The target is the flagellar biosynthesis repressor FlbT from Pleomorphomonadaceae.

Target sequence: MKKPIQLVIRAGERFFVNGAVIRFAQKTPIELMNDAVFLLEQHVLHAEDTTTPLRQLYFSVQAMLIDPANRQPAETLYLGLHTSLLTAVRSPELRAGLLDIGMLVSDGRLVDALKAIRALYPVEAAILGASPADPMPSGKEFSDDCSKRDARRGRVAATY

Starting binder sequence: NLKSLLSLIALQLFFRYNKDFYKKLGLNDDDVDDDDIKEIADKQAEAFEKTLKEYRKSGYIKISDKKIKESVKAFRKVQLKNYRNWKKLKKS

Computed backbone of the complex, before any changes:
Amino acid sequence: MKKPIQLVIRAGERFFVNGAVIRFAQKTPIELMNDAVFLLEQHVLHAEDTTTPLRQLYFSVQAMLIDPANRQPAETLYLGLHTSLLTAVRSPELRAGLLDIGMLVSDGRLVDALKAIRALYPVEAAILGASPADPMPSGKEFSDDCSKRDARRGRVAATY
Amino acid sequence: NLKSLLSLIALQLFFRYNKDFYKKLGLNDDDVDDDDIKEIADKQAEAFEKTLKEYRKSGYIKISDKKIKESVKAFRKVQLKNYRNWKKLKKS
């Protein structure tokens, strides 16, 4: 059994838990006293930022977590992406990570799967030659309410 | 909860067209050039727009023409980046 998880939800940020979406008016410390499937807004990948294969994989797992009532279409996409990635990548580190992610998703450990995918982002970036400084894509209307150009300081990592 | 629905539609379209793209990429990387990628992204963007308009016509969603246009444009941009990165990943 995991120990209780202590979280601090920032004012105005959304918290996703078991299909509910909760926004706190004020900075609010909370404690999850038992295991729950949850996602903090700071870890939400927005559709406009699903610009790499691993981010597509992340998005498919996130969709299973956020909307359990419509899990099957997202799970179908996840399985296809996961298989395609295992077929395509040669990197032993990526392959090992993908196998771990597969076991986590199969076990219903979606939060842990999301963490494991994020841990592979640097490995993917090195292979793609991508700059890690591209966290602020244009067209953030999908991520959160029309963040202005002033919000390019790395608050959200998604275009779409 | 429009954002969630748009994301689900986007996922369904990823699956439909990404399977065909992955097959092409796995079979013959040299035949998948940037014009092929643009064509696939355009076809996906067209399907996304059609789906949104159908859902609006049926009353399943409420969405303005402006929001549809913005969403389709953003969707296409992401798809272009995805296919280009898939090509790079396969070649590594």

All structures and binding outcomes described here are computed predictions rather than measurements.

The first mutant, W86Y, is predicted to weaken binding. In the starting design, W86 on the binder's third helix lies against target P53, S84, L85 and A88 and forms a hydrogen bond with target Q56. With tyrosine, the complex has no reliable modelled arrangement. The smaller ring probably cannot cover the same surface while reaching Q56 as the indole does.

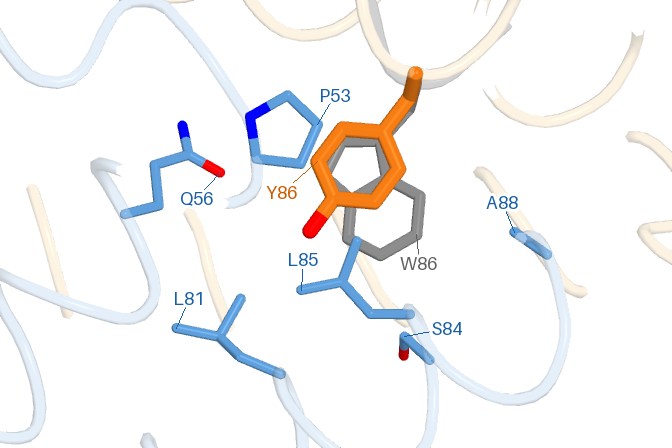
W86Y is shown near target P53, Q56, S84 and L85, with the old side chain gray, the new one orange and target residues blue. Throughout, dashed lines are the polar contacts of just the one model drawn; only those that persist from model to model count as bonds in the text.

N82H is also expected to hurt. One turn earlier on that helix, N82 makes hydrogen bonds to the backbone of target T50 and T52 and touches T51 and Q56. The histidine mutant cannot be placed with confidence, perhaps because a ring is too bulky so close to the target loop.

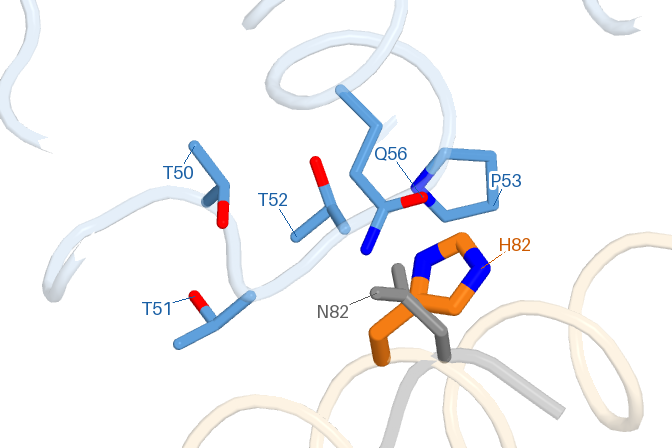
N82H is shown beside target T50, T51, T52 and Q56.

Together, L11Y, F15L, Y22M and W86F are computed to be unfavorable. On the binder's first helix, L11 rests on target F59, S60 and L77, F15 meets L77, and Y22 only grazes the target. The mutant's position is uncertain. Phenylalanine at 86 cannot form the hydrogen bond to Q56, which makes it a suspect, but any of the four mutations could contribute.

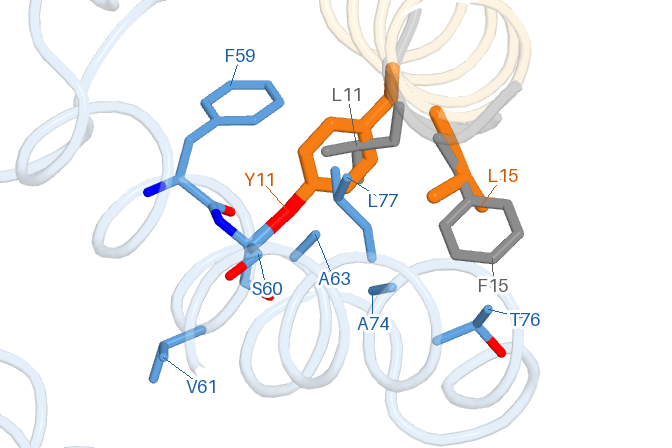
L11Y and F15L are shown with target F59, S60, A74 and L77.

L8H leaves predicted binding essentially unchanged. Neither leucine nor histidine holds a consistent target contact from this first-helix position, so the swap appears to cost and gain little. The starting design remains the current lead.

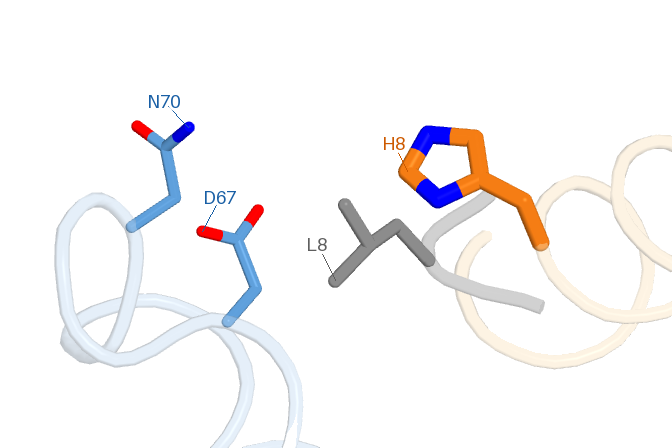
L8H is shown near target D67 and N70.

The mutant combining F14H, A74G, Q79I and N82H is predicted to destabilize the complex greatly, and it yields no dependable binding mode. Binder F14 originally brushes target Q56, while binder A74 and Q79 have no lasting contacts. N82H is already unfavorable alone, and the larger loss suggests that the others add to it. Glycine, for example, may loosen the third helix.

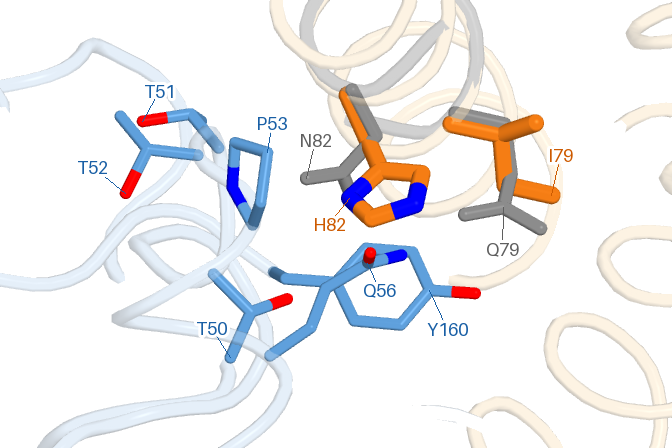
N82H and Q79I are overlaid on the earlier pose near target T50, T51, T52 and Q56.

K3T, S71T, K81F and N85R are jointly expected to hurt badly. Binder K3 and S71 make no regular contact, but K81 leans on target T51, and N85 bonds to the T51 backbone while touching T52 and L128. No trustworthy complex emerges. Two bulky replacements may crowd the target loop, although their effects cannot be separated from the rest.

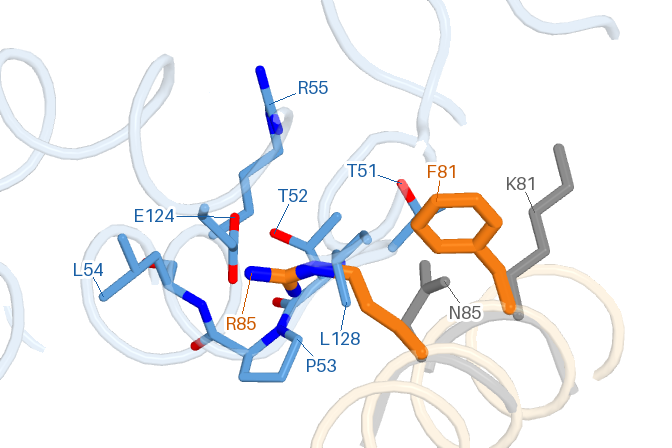
N85R and K81F are overlaid on the earlier pose around target T51, T52 and L128.

For N82D, the computed effect is strongly unfavorable, with no well-defined placement on the target. Aspartate is about the size of asparagine, but it replaces the amide with a negative charge. Holding that charge against the backbone around target T50 and T52 is probably costly, since it sheds water and may face carbonyl oxygens.

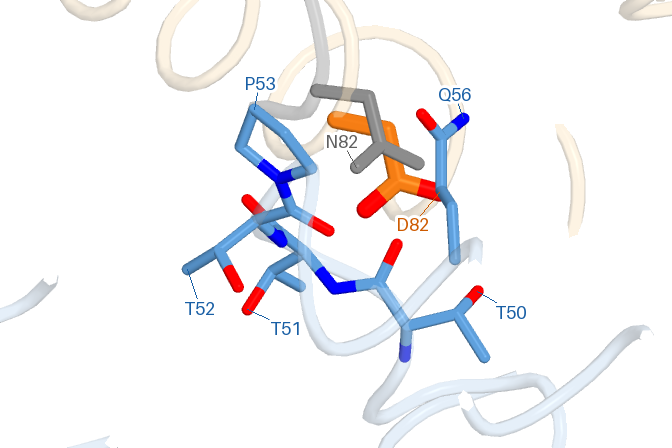
N82D is overlaid on the earlier pose beside target T50, T51 and T52.

Combining F15T, F75Y, K88P and L89I is predicted to weaken binding sharply. Beforehand, binder F15 contacts target L77, F75 has no steady partner, K88 skims L128, and L89 sits among P53, V89 and I127. The mutant's contacts cannot be established. Proline is likely to disrupt the helix between W86 and L89, but this group does not isolate it.

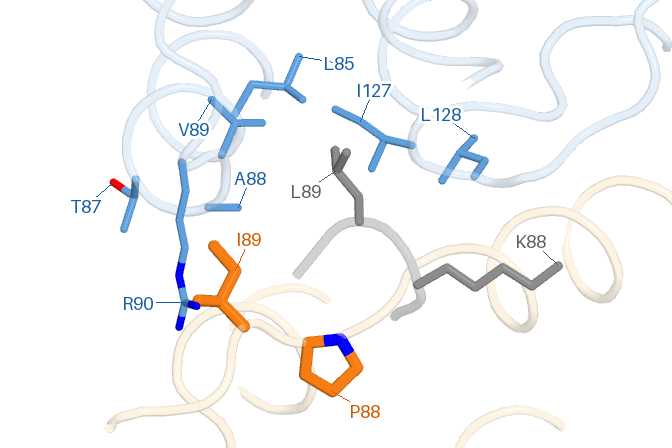
L89I and K88P are overlaid on the earlier pose near target V89, I127 and L128.

Q79H is predicted to stabilize the complex. Neither glutamine nor histidine at this third-helix position keeps a contact with the target. The binder shifts in the model, but the contacts do not explain the gain. This mutant becomes the current lead.

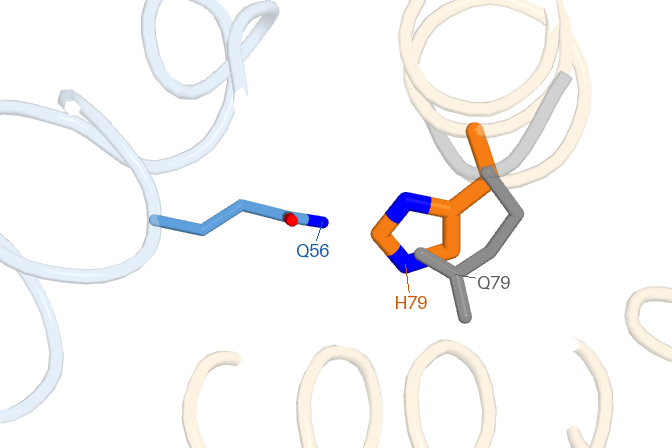
Q79H is shown with target Q56.

Adding K3Q, N82A, N85A and K91N is expected to help greatly. The binder's alanines give up the hydrogen bonds to the target's T50–T52 backbone, yet A82 still touches T51 and A85 still touches L128. Position 3 loses a faint contact with target H46, and position 91 has no stable contact before or after. The binder repositions, bringing its F75 against target A47.

Those backbone hydrogen bonds are therefore dispensable in this model. Small, helix-favoring side chains may let the third helix settle more comfortably against the loop, which would also fit the poor results with histidine and aspartate at 82. No single mutation can take the credit, and all four join Q79H in the current lead.

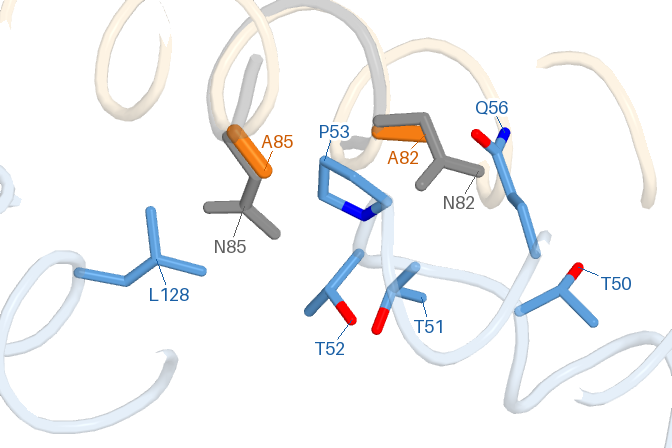
N82A and N85A are shown near target T50, T51, T52 and L128, with the old binder overlaid on the new pose.

D35Q, K38Y, E39Y and A82E together are computed to be highly unfavorable and leave the binder without a credible position. The first three lie on its second helix and have no persistent target contacts, whereas A82 sits against target T51. Glutamate brings both bulk and negative charge to that spot, so it is a plausible cause, though changes to the binder's fold could also matter.

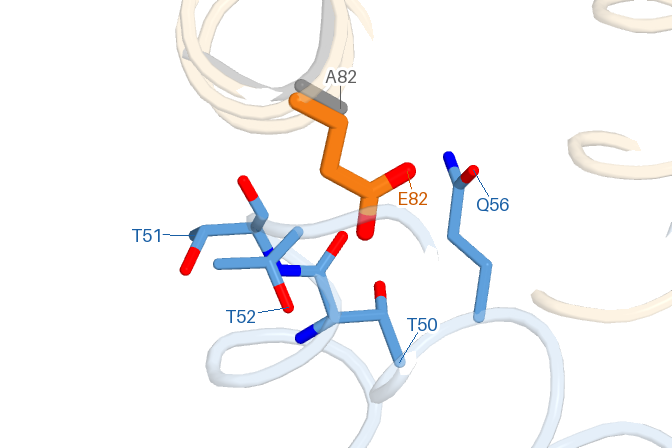
A82E is overlaid on the earlier pose beside target T50, T51, T52 and Q56.

S7D is predicted to weaken binding. S7, on the first helix, rests against target F59. Aspartate keeps that contact and also reaches target A47, but the binder moves and its F75 loses A47. A carboxylate between two nonpolar side chains is probably a poor exchange for an aromatic contact.

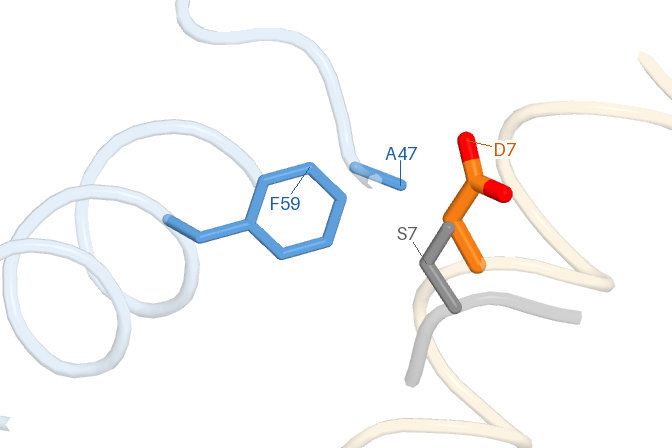
S7D is shown with target A47 and F59.

A large destabilization of the complex is predicted for L13T. Neither residue at this first-helix position contacts the target consistently. As the binder shifts, its A85 gains target T52 and its S92 gains I127, while F75 again leaves A47. The effect is presumably indirect: threonine is polar and less suited to helices, and may disturb the packing that positions the binding surface.

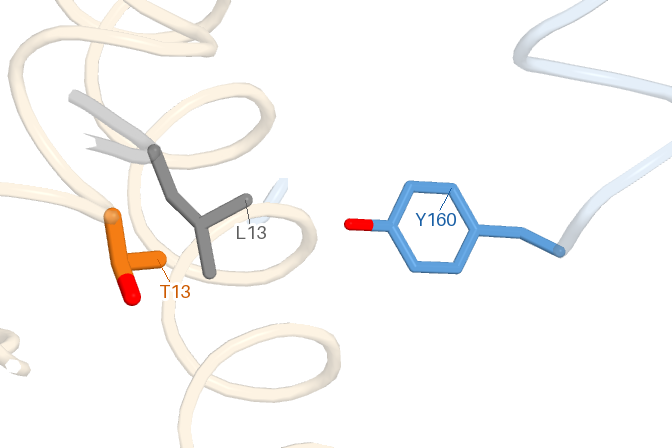
L13T is shown with target Y160.

L89R is expected to hurt severely. Near the end of the third helix, L89 fits against target P53, V89 and I127, and with arginine no convincing complex forms in the model. This nonpolar patch likely offers nothing to compensate a long, charged side chain.

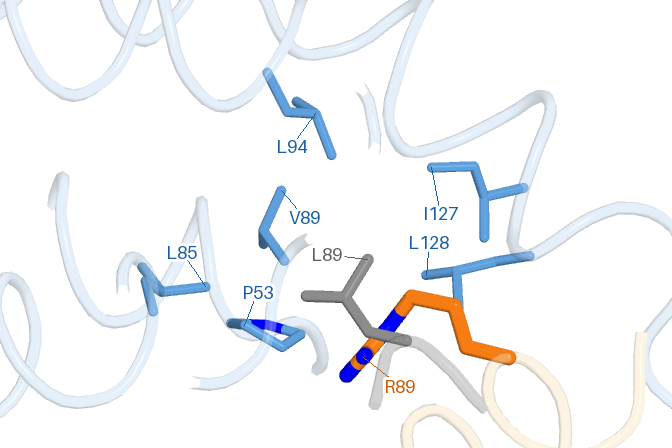
L89R is overlaid on the earlier pose among target P53, V89, L94 and I127.

With F14Y, predicted binding weakens markedly. Both rings lie against target Q56 from the first helix, although the binder's position changes. The contacts do not account for so large a loss. One possibility is that this site, beside the glutamine that partners binder W86, tolerates added polarity poorly.

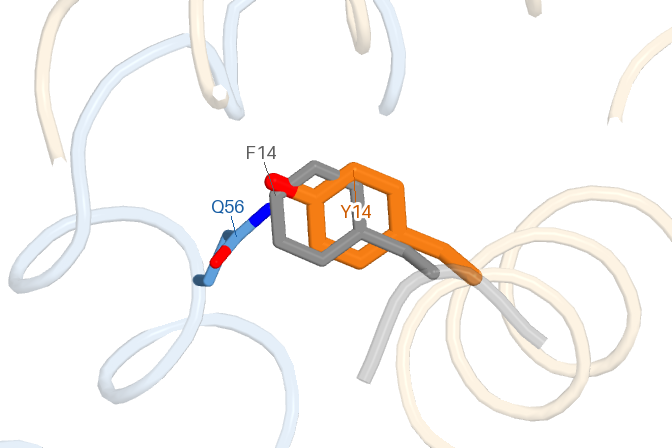
F14Y is shown against target Q56.

F15H is computed to be favorable. Histidine keeps the contacts that phenylalanine makes with target L77, G80 and L81, and a shift of the binder brings its Q12 onto L77 as well. The smaller, still flat ring may let the first helix sit better against this target helix. The mutation is carried forward.

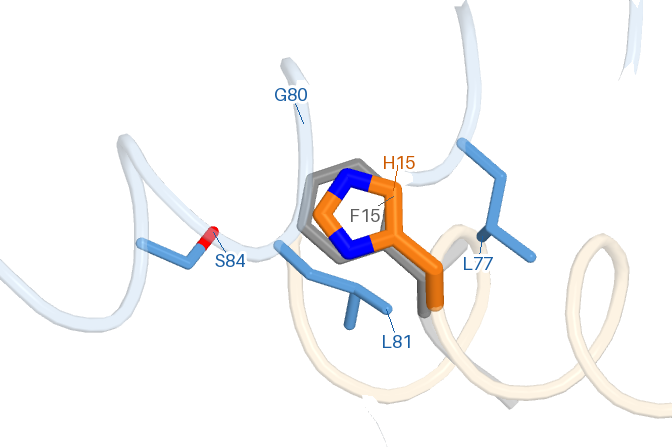
F15H is shown with target L77, G80, L81 and S84.

The best design overall carries K3Q, F15H, Q79H, N82A, N85A and K91N. It is predicted to bind much more strongly than the starting design, with a confidently modelled interface.

Final binder sequence: NLQSLLSLIALQLFHRYNKDFYKKLGLNDDDVDDDDIKEIADKQAEAFEKTLKEYRKSGYIKISDKKIKESVKAFRKVHLKAYRAWKKLKNS

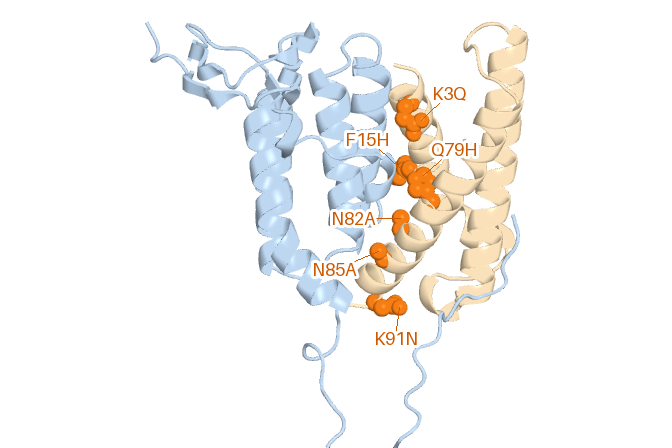
The final complex is shown with the target pale blue, the binder pale orange and side chains that differ from the start as orange spheres.

The predictions favor an interface carried by the binder's first and third helices. On the third, they favor tryptophan at 86, covering target P53, S84 and L85 with a hydrogen bond to Q56, and leucine at 89, against P53, V89 and I127. Small alanines at 82 and 85, facing target T51 and L128, suit the best design, though they were only tested in a group. Binder F75, V78, K81 and K88 extend this face across target A47, E48, T50, T51 and L128. Histidine is preferred to glutamine at 79 for reasons that remain unclear.

On the first helix, the predictions favor a small, uncharged residue at 7 against target F59, phenylalanine at 14 against Q56, and histidine at 15 against L77, G80 and L81. Binder L11 and Q12 also meet target L77, and L8 now reaches N70, P73 and A74, so its earlier tolerance of histidine may no longer hold.

The predictions disfavor negative charge at binder positions 7 and 82, a bulky ring at 82, arginine at 89, and tyrosine at 14 or 86. They also favor keeping L13, since even a residue with no steady target contact can matter greatly to the modelled complex.